# Shaping an antibody Fv against an HMA domain-containing protein

Target, an HMA domain-containing protein from Bacillota: MTVINVEGMHCEKCVERIEKAMNEAGLDYKVSLADKTVEIDGCEHCVKTAMEILDDLGFDGEIEA

Starting Fv: VH: QVQLVQSGAEVKKPGASVKVSCKASGYNFLLRVIHWVRQAPGQGLEWVGWIYPGADITFYAQKFRGRVTMTRDTSISTAYMELSRLRSDDTAVYYCARLRRIVSPGDGFYWGRGTLVTVSS VL: QAVLTQPPSVSGAPGQRVTISCTGSSSNSGAGKYVHWYQQLPGTAPKLLIYGNNKRASGVPDRFSGSKSGTSASLAITGLQAEDEADYYCQSLGPYDPSWVFGGGTQLTVL

Here is the predicted structure of the unmutated complex.
Amino acid sequence: MTVINVEGMHCEKCVERIEKAMNEAGLDYKVSLADKTVEIDGCEHCVKTAMEILDDLGFDGEIEA
Amino acid sequence: QVQLVQSGAEVKKPGASVKVSCKASGYNFLLRVIHWVRQAPGQGLEWVGWIYPGADITFYAQKFRGRVTMTRDTSISTAYMELSRLRSDDTAVYYCARLRRIVSPGDGFYWGRGTLVTVSS
Amino acid sequence: QAVLTQPPSVSGAPGQRVTISCTGSSSNSGAGKYVHWYQQLPGTAPKLLIYGNNKRASGVPDRFSGSKSGTSASLAITGLQAEDEADYYCQSLGPYDPSWVFGGGTQLTVL
């Protein structure tokens, strides 16, 4: 499980956009608006895909160490 | 290789609508945002909006809200931009493009060749 | 709404150095975290030149360089050549939403 910090995720519409895109990509994920995180369950390829989606939607994702 | 192939030039009268197409190939159409950018003759680039085709998510520049609609047909990997209630100052070349905001050294930026839309009485 | 300001034109002789500025407005419409630069030759679509403030796109000669400081970004071209005569645009993301902003463009003339 990889945690991605998404500081730009400020509202439920942000969450909805992220969820729709992650669902279309077939990713196993968990979004927390309160923590401003997206968690990805999967390989490096799944995490890379998630980061590209976040970038395309206008979010700056940072993988937690 | 990534290609973005746009529909041909259009001539329209004021008050009409135009729909420009952008057929994508060489990548997964569903997973990348397509931007629309226009350029009036002798002018600079002006961002119109973007669509995320996989989930049909759109975001439009404020200037165009209420007049622009971006759609797609995922079965033929094609994005569309429709602009309504045309006026003479909408005359421009309309580009579709794959752009990025964050550094990604292996991932390119790609532009269609543009579609000239002329609005004249 | 965000605005990126570029000089309308710059010029230089072959072999010289020129710079093109890209500055956000004073109303917090400054250049975002990452600034990209595009070259547009007459009659063609724009082409990526510099991405992520200072990284050259594939095939771009090292005489092109970019930098960013605060709300201001700069493109520098050294060893100016005739084929560098083009329009140059900076581009960034808006500070609070996924809107995109292009600079007004700079026409470079090689004398």

Numbering runs sequentially along each chain. Binder residues are marked heavy or light; all others are the target's. Every structure and binding outcome here is computed, not measured.

The site includes helical Arg17, Lys20 and Ala21, an acidic helix carrying Glu52, Asp55, Asp56 and hydrophobic Leu57, and the following loop. Each step alters the baseline, the best design so far.

## Heavy p.Trp50Val

Problem: Is this substitution likely to strengthen binding?

Solution: No, predicted binding is far weaker, and the baseline stays. Heavy Trp50, in CDR-H2, rests against Leu57. Valine probably cannot reach as far, though the variant cannot be placed reliably.

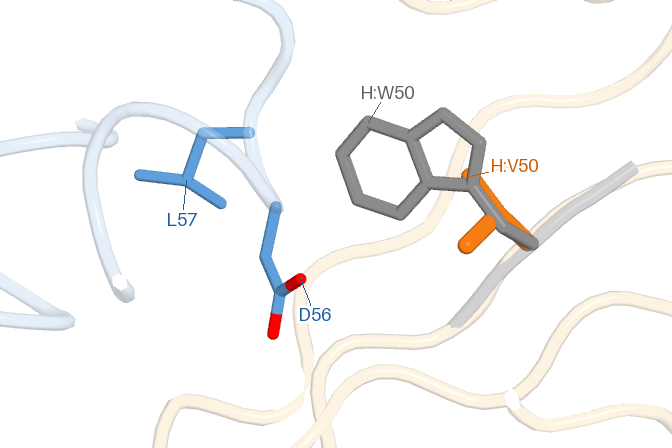
Heavy p.Trp50Val overlaid on the earlier pose near Asp56 and Leu57, with the old side chain gray, the new orange and target residues blue. Each close-up shows one of several predicted models, with close polar atoms joined by dashes; a bond that most other predictions lack is treated as absent in the text.

## Heavy p.Val33Ser + light p.Leu93Lys + light p.Pro98Ser

Problem: Do these substitutions make a better binder?

Solution: Yes, in the prediction, and all are kept. In CDR-H1, heavy Ser33 stays against Asp56, now hydrogen-bonding to its backbone. In CDR-L3, light Ser98 bonds to the Leu57 backbone, which proline cannot do, while light Lys93 loosens leucine's contact with Gly58. The new bonds may help, but no substitution is tested alone.

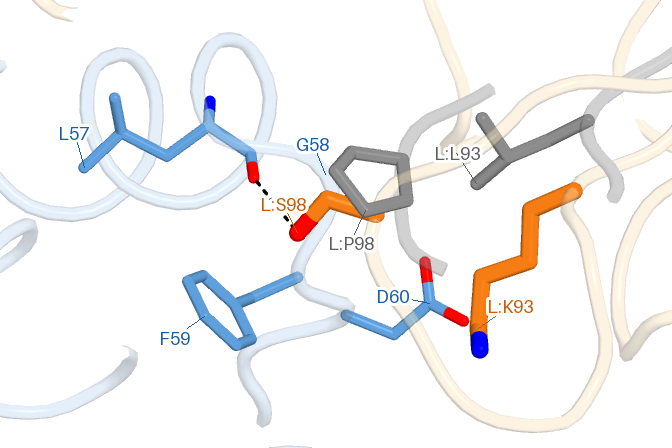
Light p.Pro98Ser + light p.Leu93Lys beside Leu57, Gly58, Phe59 and Asp60.

## Heavy p.Tyr52Val + heavy p.Leu99Arg + light p.Asp97Ala

Problem: What is the net effect on binding?

Solution: A large predicted loss, so none is kept. Heavy Tyr52 covers Ala21, Asp56 and Leu57, whereas heavy Leu99 and light Asp97 make little or no contact. Losing the ring is a plausible cause, but there is no reliable pose to check.

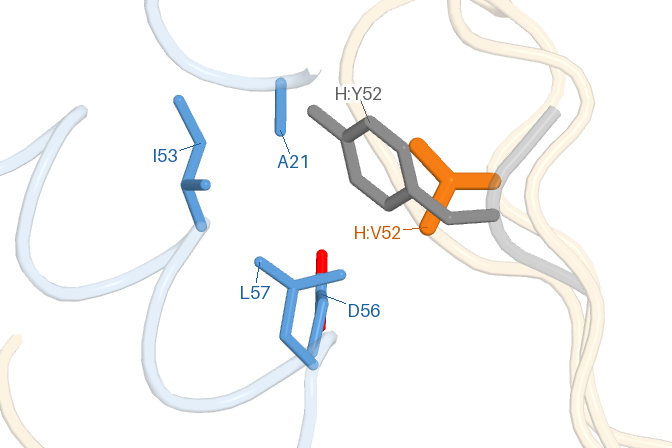
Heavy p.Tyr52Val with Ala21, Ile53, Asp56 and Leu57.

## Heavy p.Gly54His + heavy p.Phe59Trp + light p.Lys93Asp

Problem: Would this combination disrupt binding?

Solution: Yes, modelled binding suffers, and the baseline stands. Heavy His54 gains packing against Glu24, and heavy Trp59 still meets Arg17. Light Asp93 loses lysine's faint contact with Gly58 and Asp60, perhaps because the two aspartates repel.

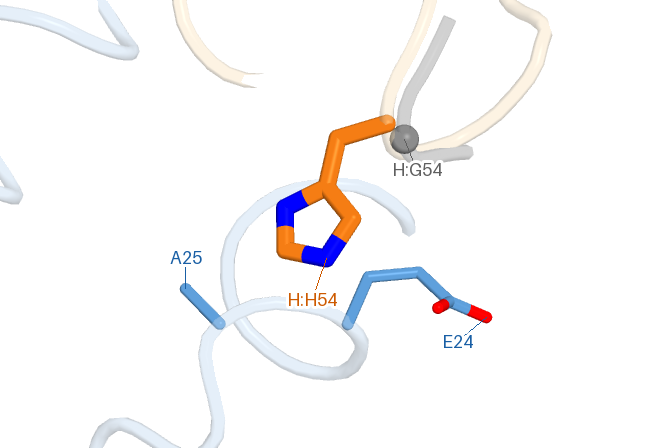
Heavy p.Gly54His near Glu24 and Ala25.

## Light p.Trp100Tyr

Problem: Would this count as affinity maturation?

Solution: Yes, predicted affinity rises, and tyrosine is kept. Light Trp100 has no consistent contact, while tyrosine grazes Asp55 and Gly58. Heavy Arg100 and heavy Arg101 gain packing against Asp55 and Phe59 respectively, suggesting that the smaller ring lets CDR-H3 settle closer.

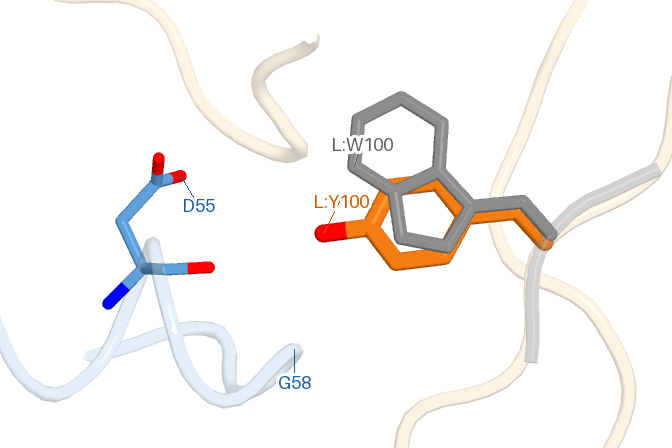
Light p.Trp100Tyr near Asp55 and Gly58.

## Heavy p.Tyr52His + heavy p.Arg101Asn + light p.Ser98Phe

Problem: Is this trio likely to strengthen binding?

Solution: No, it weakens predicted binding and is dropped. Heavy His52 retains only Leu57, heavy Asn101 loses arginine's hold on Gly58, Phe59 and Asp60, and light Phe98 trades the Leu57 hydrogen bond for loop packing. The pose also shifts, so the blame cannot be divided.

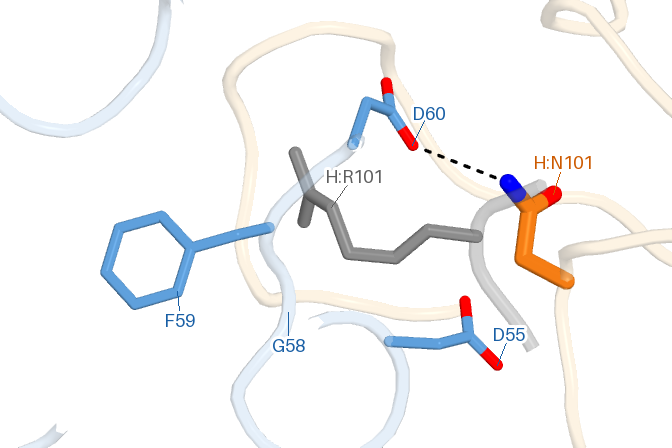
Heavy p.Arg101Asn with Asp55, Gly58, Phe59 and Asp60.

## Light p.Tyr96Gln

Problem: Does glutamine here make a better binder?

Solution: Yes, as modelled, and it joins the baseline. Light Tyr96 leans on His10; glutamine makes no lasting contact, but neighbouring light Asp97 now meets His10 and Cys14. The benefit may come indirectly, through an adjustment of CDR-L3.

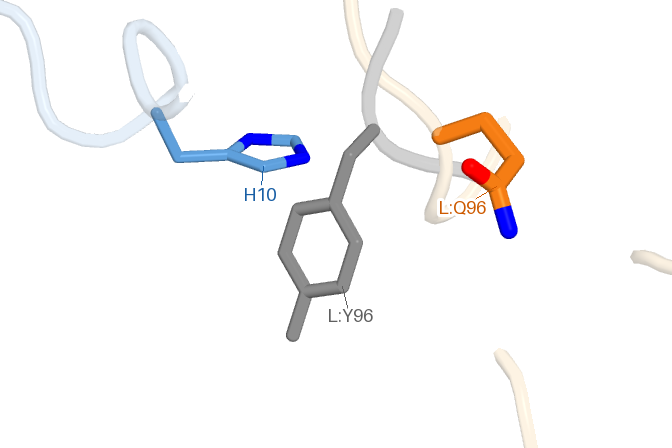
Light p.Tyr96Gln beside His10.

## Heavy p.Arg32His + heavy p.Ser33Thr + light p.Tyr100Phe

Problem: What is the net effect of altering the baseline this way?

Solution: A large loss in computed binding; all are discarded. Heavy His32 gives up arginine's salt bridges to Glu52 and Asp56, a likely cost against an acidic helix. Heavy Thr33 still bonds to Asp56 and light Phe100 lies against Gly58, though either could contribute to the loss.

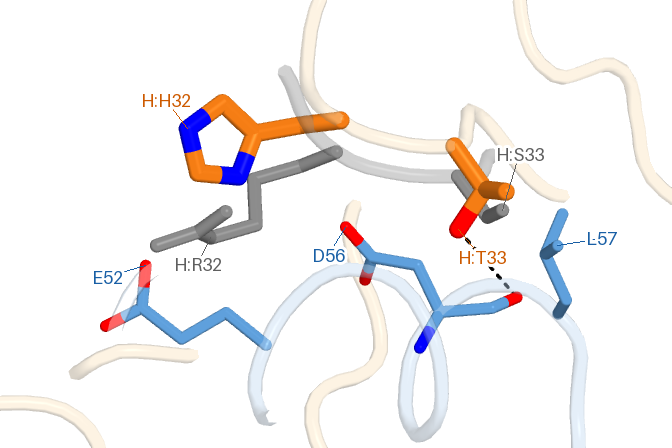
Heavy p.Ser33Thr + heavy p.Arg32His near Glu52, Asp56 and Leu57.

## Heavy p.Arg100Ile + heavy p.Val103Lys

Problem: Would this CDR-H3 pair disrupt binding?

Solution: No, it enhances predicted binding and is kept. Heavy Ile100 abandons salt bridges to Glu52 and Asp55, while heavy Lys103 brushes Met51, Asp55 and Gly61, which valine did not. Heavy Arg101 now bridges to Glu52, perhaps compensating, but the contacts do not clearly explain the gain.

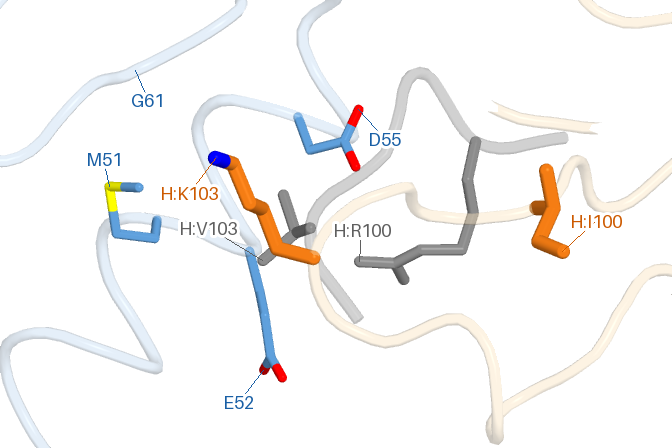
Heavy p.Val103Lys + heavy p.Arg100Ile with Met51, Glu52, Asp55 and Gly61.

## Heavy p.Arg101His + heavy p.Lys103Val + light p.Gln96Tyr

Problem: Would these substitutions mature affinity?

Solution: Yes, computed affinity improves, giving a new baseline. Heavy His101 replaces salt bridges with hydrogen bonds to Asp56 and the Glu52 backbone. Restored heavy Val103 nestles against Met51, Glu52 and Asp55, restored light Tyr96 skims Gly8 and His10, and heavy Arg32 regains its Glu52 bridge. Close fit may matter more than charge in CDR-H3.

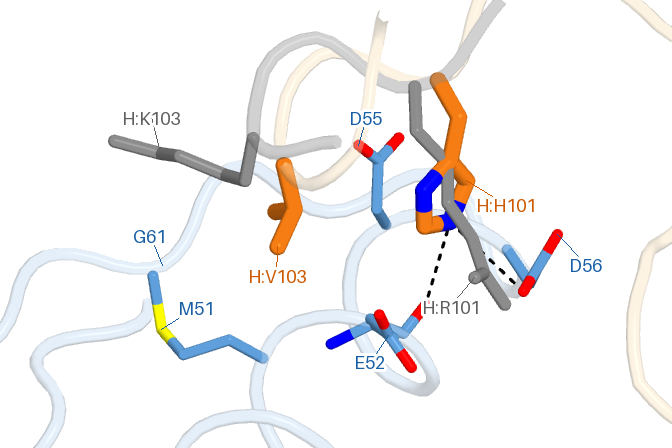
Heavy p.Arg101His + heavy p.Lys103Val near Met51, Glu52, Asp55 and Asp56.

## Heavy p.Ser33Tyr + light p.Asp97Pro

Problem: Is stronger binding likely?

Solution: No, far weaker binding is predicted, and neither is kept. No dependable pose emerges. Tyrosine may be too bulky where heavy Ser33 fits against Asp56, and proline may distort CDR-L3, although light Asp97 itself hardly meets the target.

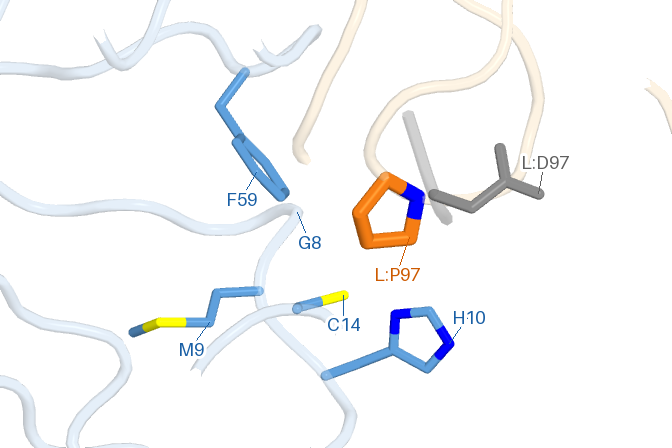
Light p.Asp97Pro overlaid on the earlier pose near Gly8, His10, Cys14 and Phe59.

## Heavy p.Ala55Asp + heavy p.His101Arg

Problem: Does this pair make a better binder?

Solution: No, a far worse one by prediction, so the baseline holds. Heavy Asp55 bridges to Arg17, replacing alanine's contacts with Lys20 and Glu24. Heavy Arg101 bridges to the target's Asp55 but loses Glu52 and Asp56. The pose shifts and heavy Trp50 leaves Leu57, suggesting that the new charge pairs cost too much packing.

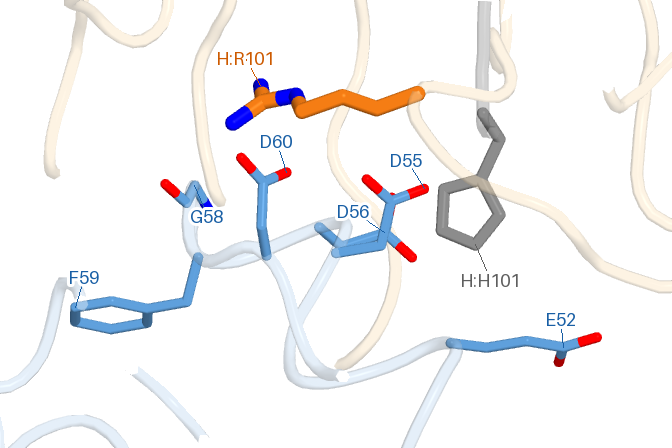
Heavy p.His101Arg with the target's Glu52, Asp55, Asp56 and Asp60.

## Light p.Pro95Asn

Problem: What does this do to binding on balance?

Solution: Essentially no net effect is predicted, and proline stays. Light Pro95 grazes Gly8, and asparagine adds only a faint touch of His10, as fits a position on the rim.

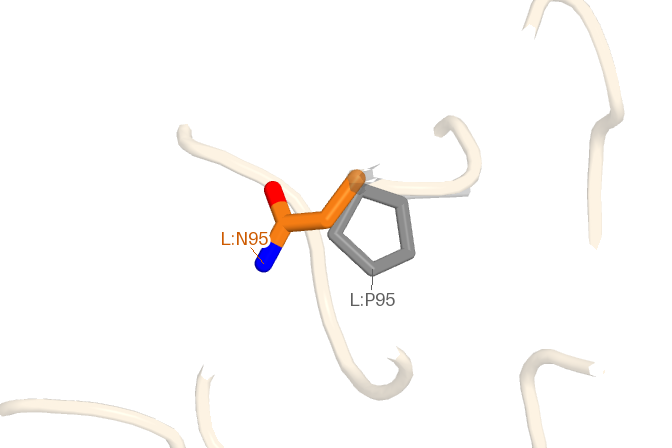
Light p.Pro95Asn, with no target residue close enough to draw.

## Heavy p.His101Tyr

Problem: Would tyrosine here disrupt binding?

Solution: Yes, modelled binding weakens, and histidine remains. Tyrosine still contacts Asp55 and bonds to Asp56, but loses both the packing and the backbone hydrogen bond at Glu52. Histidine's compact ring, with two nitrogens, seems better suited to linking Glu52 and Asp56.

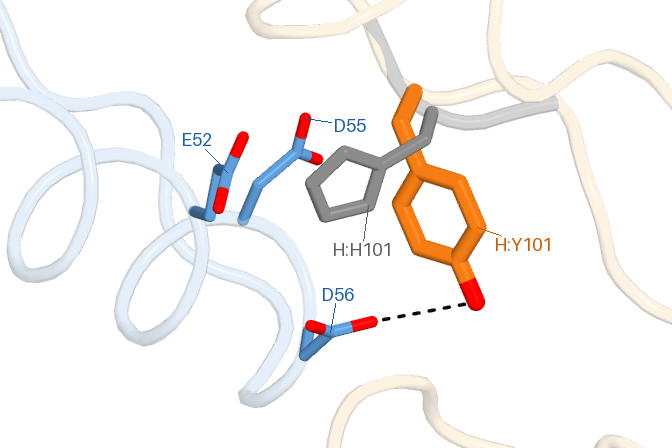
Heavy p.His101Tyr beside Glu52, Asp55 and Asp56.

## Heavy p.Trp50Val + heavy p.Ile102His + light p.Ser98Leu

Problem: Is this an affinity-maturing change?

Solution: No, predicted affinity erodes sharply, and the set is dropped without a trustworthy pose. In the baseline, heavy Trp50 and light Ser98 both hold Leu57, while the heavy Ile102 backbone bonds to Asp55. Heavy p.Trp50Val is very damaging alone in the first step, so it may suffice here.

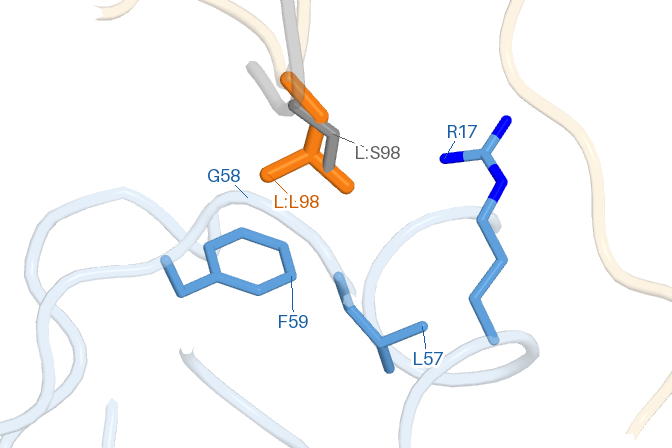
Light p.Ser98Leu overlaid on the earlier pose near Arg17, Leu57, Gly58 and Phe59.

## Light p.Lys93Arg + light p.Ser98Pro

Problem: Is this pair likely to strengthen binding?

Solution: No, it is predicted to be about neutral, and the baseline stays. Light Arg93 preserves the salt bridges that lysine by now makes to Asp55 and Asp60, adding a bond to the Asp55 backbone. Light Pro98 exchanges the Leu57 hydrogen bond for packing against Gly58 and Phe59. These changes may offset each other.

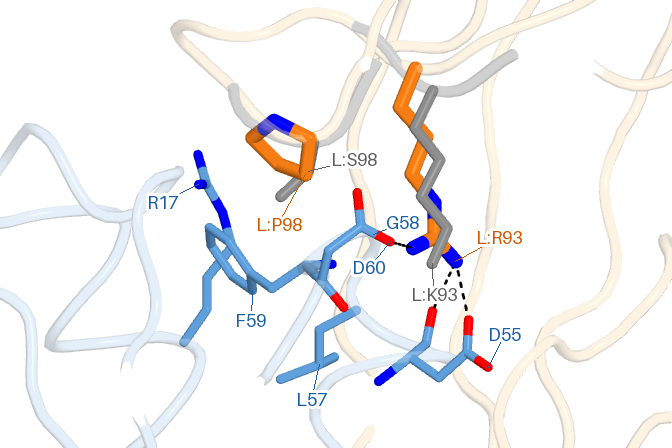
Light p.Lys93Arg + light p.Ser98Pro near Asp55, Leu57, Gly58, Phe59 and Asp60.

## The resulting design

The best design overall comes from the tenth step: VH: QVQLVQSGAEVKKPGASVKVSCKASGYNFLLRSIHWVRQAPGQGLEWVGWIYPGADITFYAQKFRGRVTMTRDTSISTAYMELSRLRSDDTAVYYCARLIHIVSPGDGFYWGRGTLVTVSS VL: QAVLTQPPSVSGAPGQRVTISCTGSSSNSGAGKYVHWYQQLPGTAPKLLIYGNNKRASGVPDRFSGSKSGTSASLAITGLQAEDEADYYCQSKGPYDSSYVFGGGTQLTVL

Its predicted binding is far better than the start's, with a confidently modelled interface. It carries heavy p.Val33Ser + heavy p.Arg100Ile + heavy p.Arg101His + light p.Leu93Lys + light p.Pro98Ser + light p.Trp100Tyr.

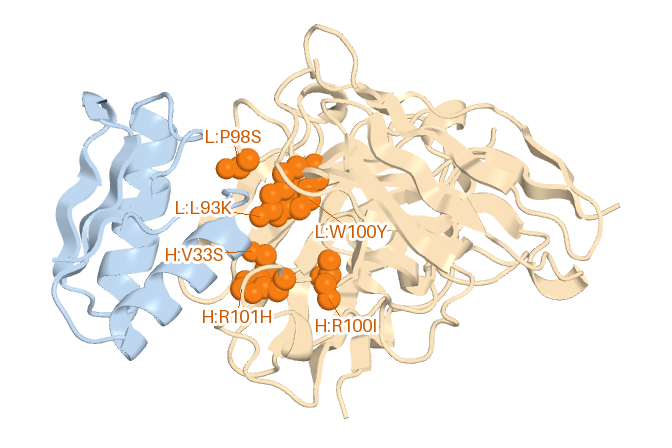
The final complex, with the target pale blue, the binder pale orange and side chains that differ from the start as orange spheres.

## What this target wants

The predictions favor large aromatics over Leu57, supplied by heavy Trp50 and heavy Tyr52, with heavy Ala55, heavy Ile57 and heavy Phe59 lining the helix from Arg17 to Glu24. Along the acidic helix, they favor positive heavy Arg32, small polar heavy Ser33, hydrogen-bonding heavy His101, and backbone bonds from heavy Ile102 and heavy Val103. Around Gly58, they favor tyrosine over tryptophan at light 100 and a basic residue at light 93: lysine alongside light Ser98, or arginine alongside light Pro98.

The predictions argue against valine at heavy 50 and tyrosine at heavy 101. Less directly, from combined substitutions, they discourage shrinking heavy 52, enlarging heavy 33 or light 98, removing the charge at heavy 32, and placing acids at heavy 55 or light 93.